The target, methyltransferase-like 26, has the sequence: MLCAAAAERNKEPISSVLRDCIEPSRPLKALEISSGSGQHIVHFAQAFKNVTWQPSDVDVQSISSIQAYRNHLKLDNVKSAIHLDASQSWENWSGFEPDSLDIVINLNMIHISPIACTKGLFKGAGVILKPQGLLLTYGV

The starting design, a 68-residue minibinder, has the sequence: DSAAERNAKRYEDDDGFYWAVFPPKGVKWYTEEDKGIDYAVVEDIKTGKKLRFNLNNLEEFYRSIPPQ

Structure prediction before any mutation:
């Protein structure tokens, strides 16, 4: 299991913002793009039990870390991590359907990645999110 | 005040990073290209009014979202 210091610092502030935006009683579906170590998504999954979380990354070590967190914490509202390259067209994001998700979250990718990843994120999220869906981004 | 300004939120943390939430009520959002520039667009569903964020300039993009 990997541990990023930046993820530890901001997991609670981000959860506070999500609490203001997430309807607590309705089952929701969420995708996290570039989940990294998995520290954020497991924190969110513990805080928001009505949400089913789909983690993802391109990096094998990140996917292994996410799976280790998921297995250790026995989180039944976190799906198995998938490989997802945000720079690719959303049709290649492992079988997502238009207007199917309530939430898309992306943290710490935009400022360290090619612009194609940012374009893919916004374009893909705009298709796979329901018309009233939530997009959360973090970065500079 | 546009619907986009009412429905997008920006925060700044102690490290100087920005983060944005696009709450969905009354708006839709998508991307478009105009004269070689990529934009994220928030559109008021009722009025059709748009706010565009230039994705080729990340600092401008985040600063165009009102702070919370």
């Amino acid at each position: 299991m990997l541990c990023a210091a930046a993820a530890e610092r901001n997991k609670e502030p981000i959860s506070s913002v999500l609490r203001d935006c997430i309807e607590p009683s309705r089952p929701l579906k969420a995708l996290e793009i570039s989940s990294g170590s998995g520290q954020h998504i497991v924190h969110f999954a513990q805080a928001f039990k009505n949400v089913t979380w789909q983690p993802s990354d391109v990096d094998v070590q990140s996917i292994s870390s996410i799976q280790a967190y998921r297995n250790h914490l026995k989180l039944d509202n976190v799906k198995s991590a998938i490989h997802l390259d945000a720079s690719q067209s959303w049709e290649n994001w492992s079988g997502f359907e238009p207007d199917s998700l309530d939430i898309v979250i992306n943290l710490n990718m935009i400022h360290i990645s090619p612009i194609a990843c940012t374009k893919g994120l916004f374009k893909g999220a705009g298709v796979i999110l329901k018309p009233q869906g939530l997009l959360l981004t973090y970065g500079v | 005040d546009s619907a986009a300004e009412r429905n997008a939120k920006r925060y700044e943390d102690d490290d100087g990073f920005y983060w944005a939430v696009f709450p969905p009520k009354g708006v839709k959002w998508y991307t478009e290209e105009d004269k070689g520039i990529d934009y994220a667009v928030v559109e008021d569903i009722k009025t059709g009014k748009k706010l565009r964020f230039n994705l080729n300039n990340l600092e401008e993009f985040y600063r165009s979202i009102p702070p919370q």

The site centres on a target strand running from Q132 to G139. The binder lays its second strand alongside it, with Y18, A20 and F22 forming backbone hydrogen bonds to target G139, T137 and L135. Helical surfaces of the target flank this pairing, one presenting R9, P13, I14 and V17, the other I115, K119, F122 and G126. All structures and binding effects described here are computed predictions, not measurements. Each variant is compared with its parent, the best design up to that point.

The predicted effect of L55N on binding, judged against the parent, is a reduction. In the parent, L55 extends from a binder loop to rest against target F122. The variant cannot be placed reliably on the target, so its contacts are unknown, but a polar amide is probably a poor replacement for leucine beside an aromatic ring. Leucine is retained.

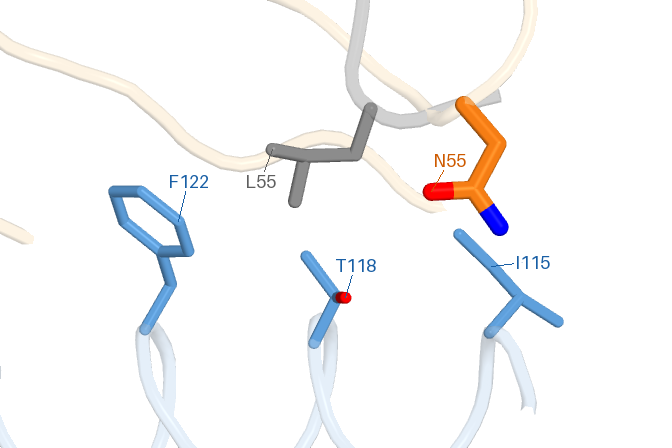
L55N, overlaid on the parent's pose, with the old side chain in gray, the new in orange, and target I115, T118 and F122 in blue. The close-ups each come from a single predicted structure, whose polar contacts are dashed; a bond that most other predictions lack is treated as absent in the text.

For K25D, the prediction is that binding holds steady. The backbone of K25, in the loop after the binder's second strand, hydrogen-bonds to target Q132, whereas aspartate makes no persistent contact. Neither that bond nor the sign of the charge appears to matter much here, and the parent stands.

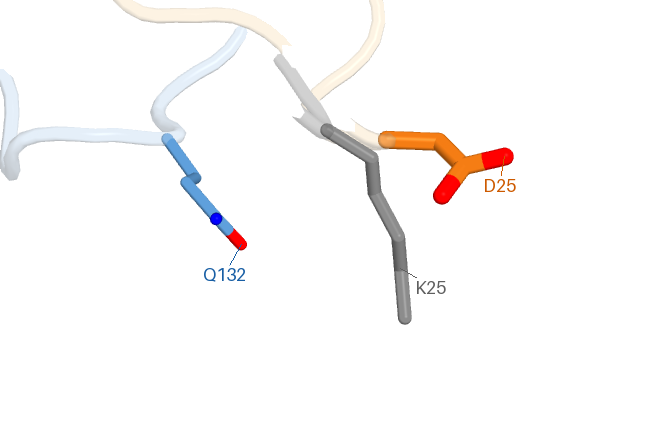
K25D beside target Q132.

Were the binder to take on A20I, the expected result would be essentially unchanged binding. Alanine contributes a backbone hydrogen bond to target T137 within the strand pairing. Isoleucine instead lies against target V17 and L136, while elsewhere binder L58 gains contact with target F122 and binder D38 loses its packing against target K119. These gains and losses may cancel, and alanine stays.

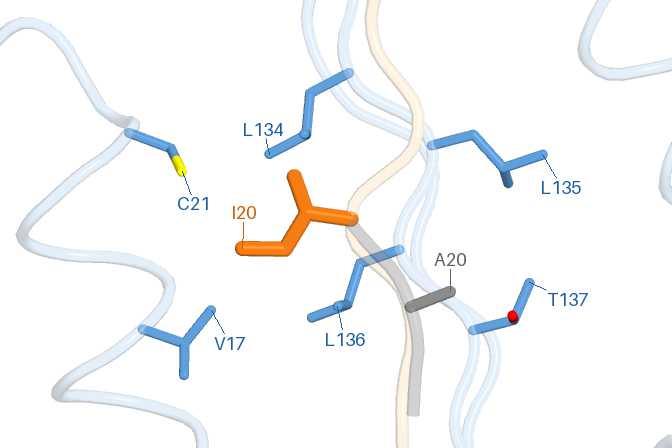
A20I with target V17, L136, T137 and their neighbours.

W19A makes predicted binding no different to speak of. The tryptophan, on the binder's second strand, covers target P13, I14, V17 and Y138, while alanine only grazes T137 and Y138. That so much contact is dispensable suggests that the bulky ring brings little net benefit in this position. The substitution is not carried forward.

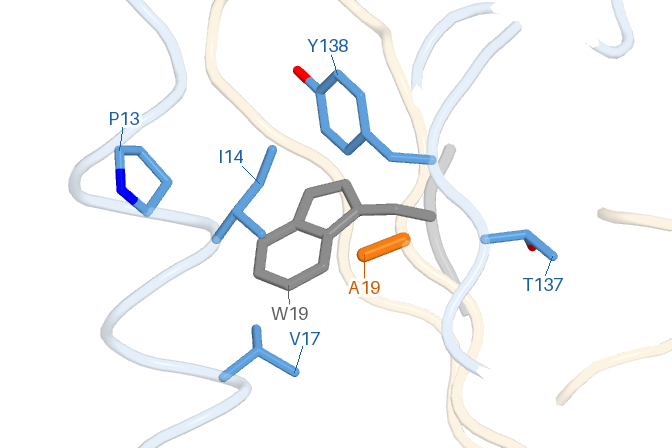
W19A among target P13, I14, V17, T137 and Y138.

If P23K is made, the binder is predicted to bind the target far better. Direct contacts do not explain this, since proline merely brushes target L134 and lysine does little more with G133 and L134. The neighbours do change: binder P24 now meets target L129 and P131, and binder K25 forms a backbone hydrogen bond with P131, although binder Y11, D13 and T31 lose some packing. Proline restricts the backbone and lacks an amide hydrogen, so its removal plausibly lets the end of the second strand settle against the target. This variant becomes the parent.

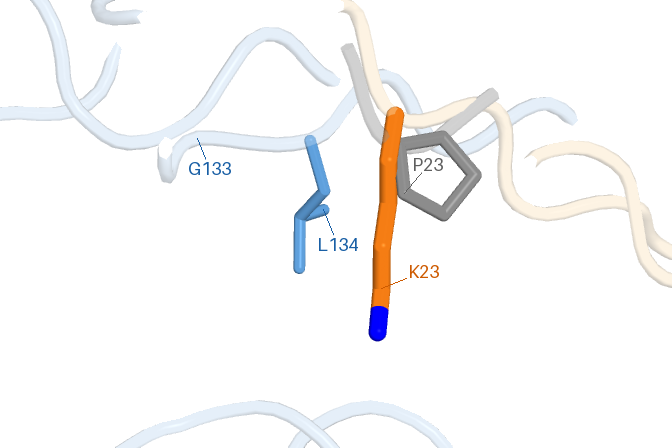
P23K near target G133 and L134, with the earlier binder overlaid on the variant's pose.

Adding W19I to the binder is expected to make binding tighter. In the current parent, tryptophan reaches target V17 and Y138; isoleucine keeps these and adds P13, I14 and L136. Binder Y11 and D13 also come to rest on target V17 and P13, respectively. A compact, β-branched side chain suits a strand and seems to fit between the target's helix and strand, where alanine may be too small and tryptophan too cumbersome. W19I is carried forward.

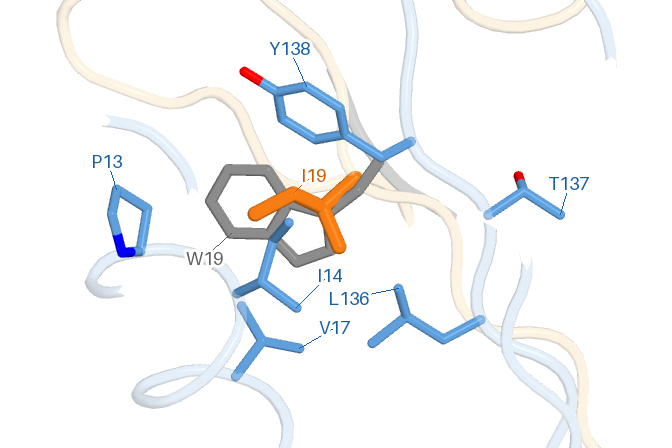
W19I among target P13, I14, V17, L136 and Y138.

Judged against this parent, the computed effect of P24K on binding is neutral. Proline, at the end of the second strand, sits against target L129, P131 and G133. Lysine forms a salt bridge with target D99, hydrogen-bonds to the backbone of G126 and L129, and pairs its own backbone with G133. Packing improves around binder L55, but binder D13 and T31 lose contacts and Y62 loses its hydrogen bond to target T137, which may offset the gains. The parent is unchanged.

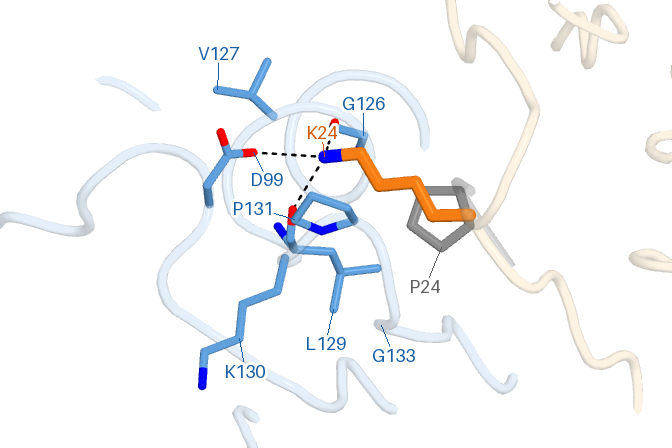
P24K with target D99, G126, L129, P131 and G133.

With W29I, predicted binding improves. The tryptophan, on the binder's third strand, spreads over target A125, G126, L129 and L135, whereas isoleucine touches only G126. Binder D13 gains packing against target Y138, and binder Y62 loses hydrogen bonds to target T137 and G139. The contacts alone do not account for the improvement; relief of crowding or isoleucine's preference for strands may contribute. W29I joins the parent.

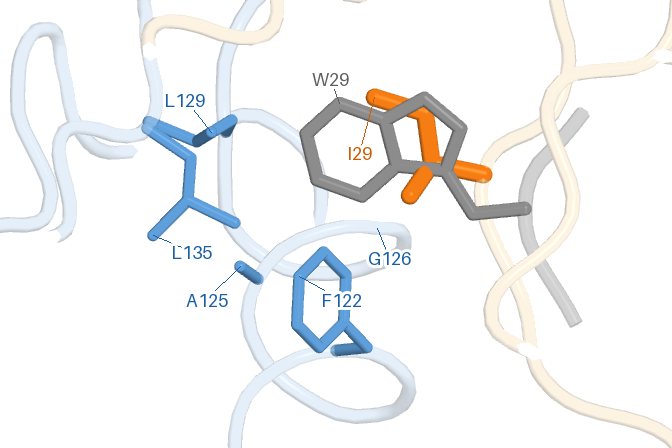
W29I facing target F122, A125, G126, L129 and L135.

Introducing K25N would leave modelled binding about where it is. Both residues keep this binder loop's backbone hydrogen bond to target P131, and asparagine exchanges lysine's packing against target Q132 for a hydrogen bond. Together with K25D, this suggests that the side chain at position 25 matters little. Lysine remains.

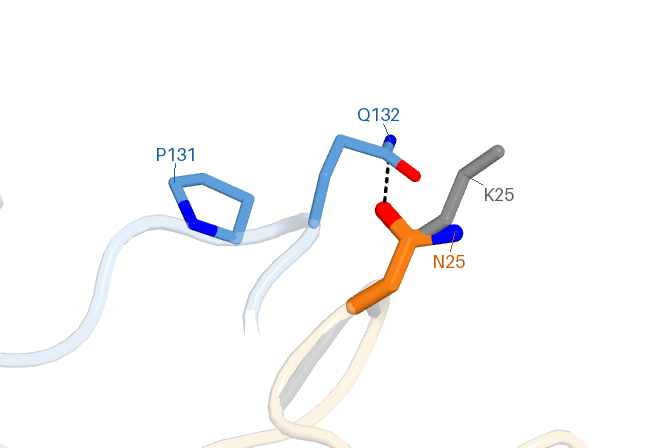
K25N beside target P131 and Q132.

L58E makes no appreciable difference to predicted binding. From the binder's second helix, glutamate preserves leucine's contacts with target I110 and H111 and also reaches V140, hydrogen-bonding to its backbone. Binder Y62 gains hydrogen bonds to the target strand, while binder D13, F17 and L55 each lose packing. The cost of partly removing a carboxylate from water may absorb any benefit, and the substitution is not adopted.

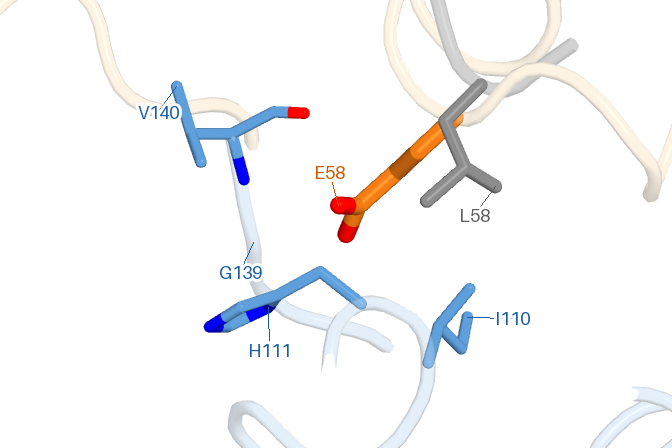
L58E near target I110, H111, G139 and V140.

If D15T is made, the binder is expected to bind about equally well. The aspartate, in the loop before the second strand, forms a salt bridge with target R9, whereas threonine scarcely reaches R9 or Y138. Salt bridges at the rim of an interface often add little because water competes for both charges, which may be the case here. The parent keeps D15.

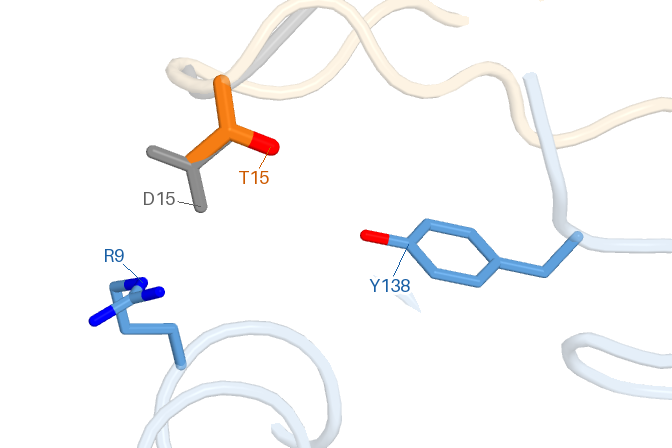
D15T with target R9 and Y138.

Adding F17N should leave computed binding much the same. Phenylalanine, at the start of the binder's second strand, lies across target Y138, G139 and V140. Asparagine contacts only Y138 but hydrogen-bonds to it, and binder Y62 loses its packing against target G139. The polar bond may compensate for the smaller contact surface. Phenylalanine is retained.

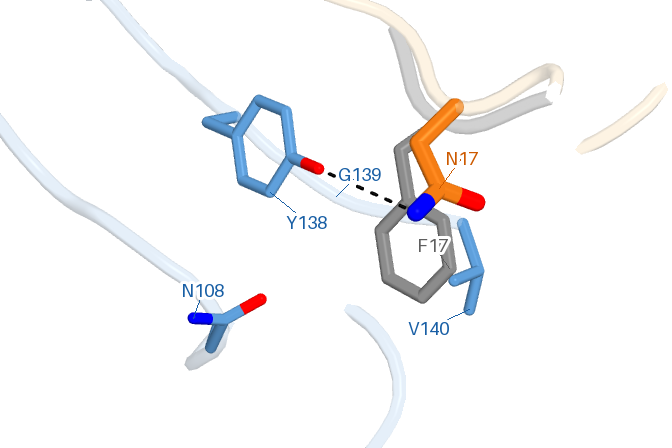
F17N near target N108, Y138, G139 and V140.

The predicted effect of P24K, now judged against a parent carrying W29I, is an improvement. In place of proline's packing, lysine again bridges to target D99 and hydrogen-bonds to the backbone of G126 and L129. Its own backbone now pairs with target Q132 as well as G133, while binder K25 releases P131 and Q132. Only W29I separates this background from the one in which P24K is neutral. Because W29 also contacts target G126 and L129, its replacement may give lysine better access to that site. P24K is carried forward.

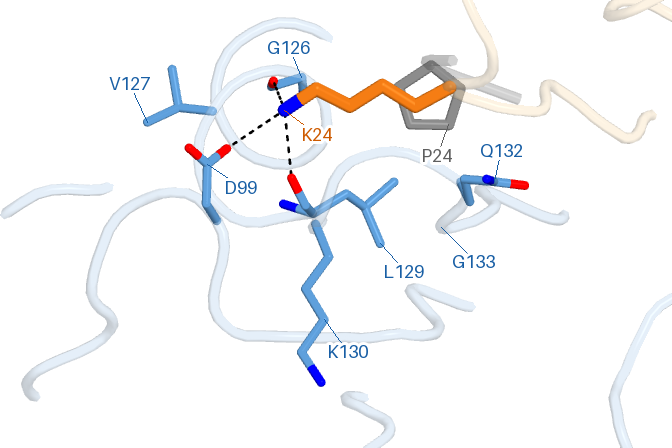
P24K with target D99, G126, L129, Q132 and G133.

For D38W, modelled binding holds steady. The aspartate, on the binder's fourth strand, touches target I115 and forms a salt bridge with K119. Tryptophan rests against K119 but gives up both the charge pairing and I115. The salt bridge therefore appears replaceable, though the large ring offers no evident advantage, and the parent stands.

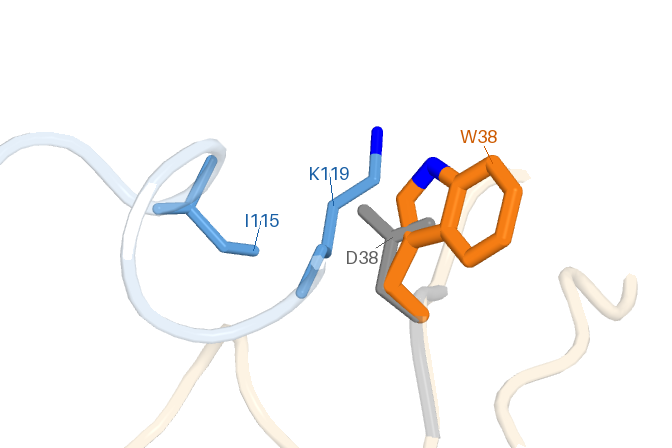
D38W beside target I115 and K119.

Were the binder to take on F22N, the predicted result would be a large loss of binding. Binder F22 pairs its backbone with target L135 and sets its ring against L135 and the target's own F122. Asparagine makes only glancing contact with target C21 and Q132 to L134, and the binder shifts. The strand pairing slips out of register, with binder F17 replacing Y18 opposite target G139 and binder I19 pairing with target T137. The ring thus seems to anchor the strand, and it is kept.

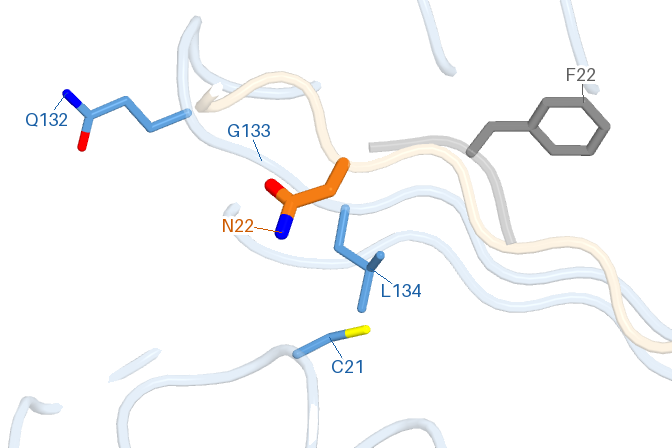
F22N near target C21, Q132, G133 and L134, with the earlier binder overlaid on the variant's pose.

L58A leaves predicted binding roughly as it is. Even alanine reaches target I110 and H111 from the binder's second helix, and binder D13, Y18 and Y62 pick up contacts with target P13, V140 and T137, respectively. With glutamate also tolerated, leucine's bulk seems unnecessary here. The parent is unchanged.

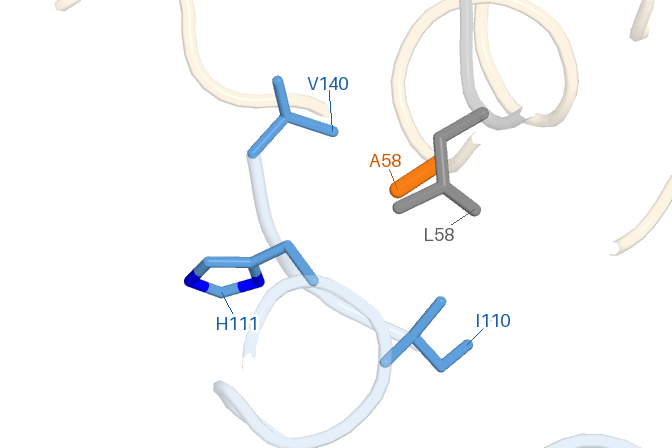
L58A with target I110, H111 and V140.

If F17N is made in the parent that now carries K24, the binder is again predicted to bind about equally well. This time asparagine maintains phenylalanine's contacts with target Y138, G139 and V140 while hydrogen-bonding to Y138, and binder Y62 again loses G139. Agreement across both backgrounds suggests that position 17 does not need an aromatic ring. The substitution is not adopted.

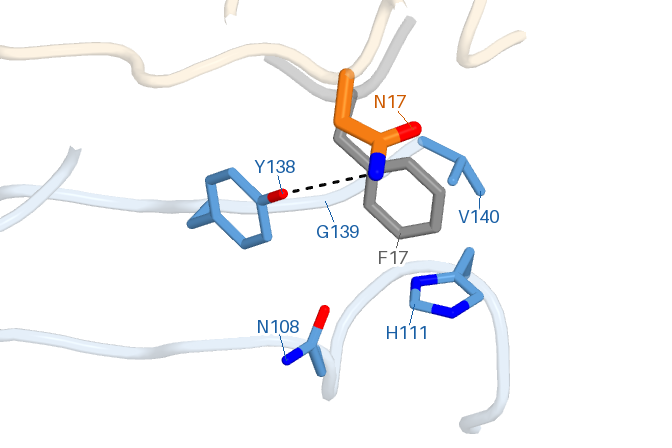
F17N among target N108, H111, Y138, G139 and V140.

Adding D38I is expected to have little effect on binding. Isoleucine preserves the contacts with target I115 and K119 but cannot form the salt bridge, and binder L55 loses its contact with K119. As with tryptophan, nonpolar contact along the target lysine's side chain may serve about as well as charge pairing. Aspartate stays.

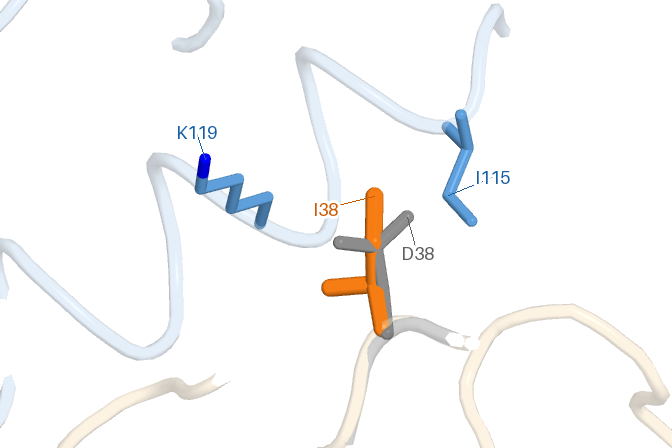
D38I beside target I115 and K119.

The computed effect of K24Y on binding is a large reduction. Tyrosine keeps the backbone pairing with target G133 and lies against A125, G126 and L129, but the salt bridge to D99 and the hydrogen bonds to the backbone of G126, L129 and Q132 disappear. Binder I29 and T31 also lose contact with target G126 and K119. The ring probably crowds a site whose carboxylate and backbone carbonyls are better matched by an ammonium group on a flexible chain. Lysine is retained.

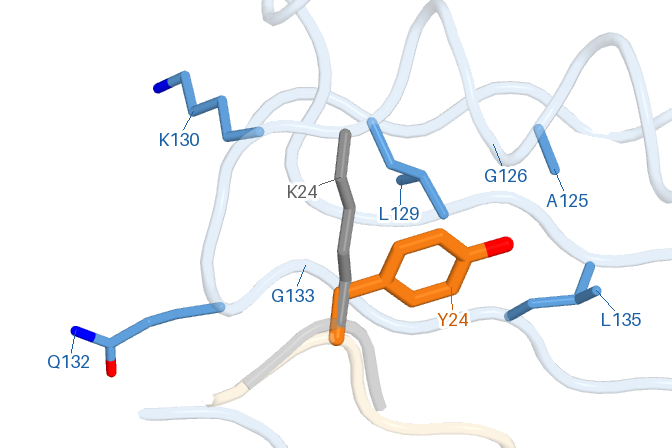
K24Y among target A125, G126, L129, Q132 and G133.

The best design of the series carries W19I/P23K/P24K/W29I and is predicted to bind far better than the starting design, through a confidently modelled interface. Its sequence is: DSAAERNAKRYEDDDGFYIAVFKKKGVKIYTEEDKGIDYAVVEDIKTGKKLRFNLNNLEEFYRSIPPQ

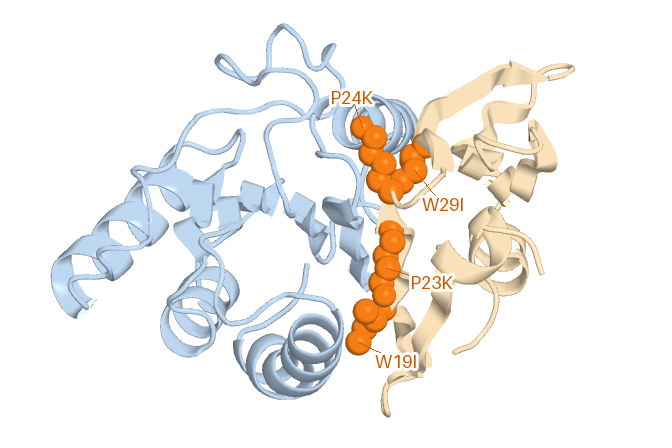
The final complex, with the target in pale blue, the binder in pale orange and the side chains that differ from the start as orange spheres.

Against this target, the predictions favor a binder strand paired in register with target Q132 to G139, through the backbone of binder positions 18, 20, 22 and 24. Along that strand they favor a compact, branched hydrophobic residue at 19, between the target's P13 to V17 helix and L136, and phenylalanine at 22, against target F122 and L135. Lysine is preferred to proline at 23, probably for the sake of the backbone. At 24, lysine reaches target D99 and the backbone of G126 and L129, although its predicted advantage appears only with isoleucine in place of tryptophan at 29. Beyond the strand, leucine at binder position 55 supplies nonpolar contact with the helix bearing target F122.

The changes to avoid are a small polar residue such as asparagine at binder position 22 or 55 and a bulky ring such as tyrosine at 24, while tryptophan is less favored than isoleucine at both 19 and 29. Binder positions 15, 17, 20, 25, 38 and 58 tolerate the substitutions tried, including those that remove the salt bridges to target R9 and K119. Predicted binding thus seems to depend more on a well-seated strand and a few well-matched side chains than on the sheer extent of contact.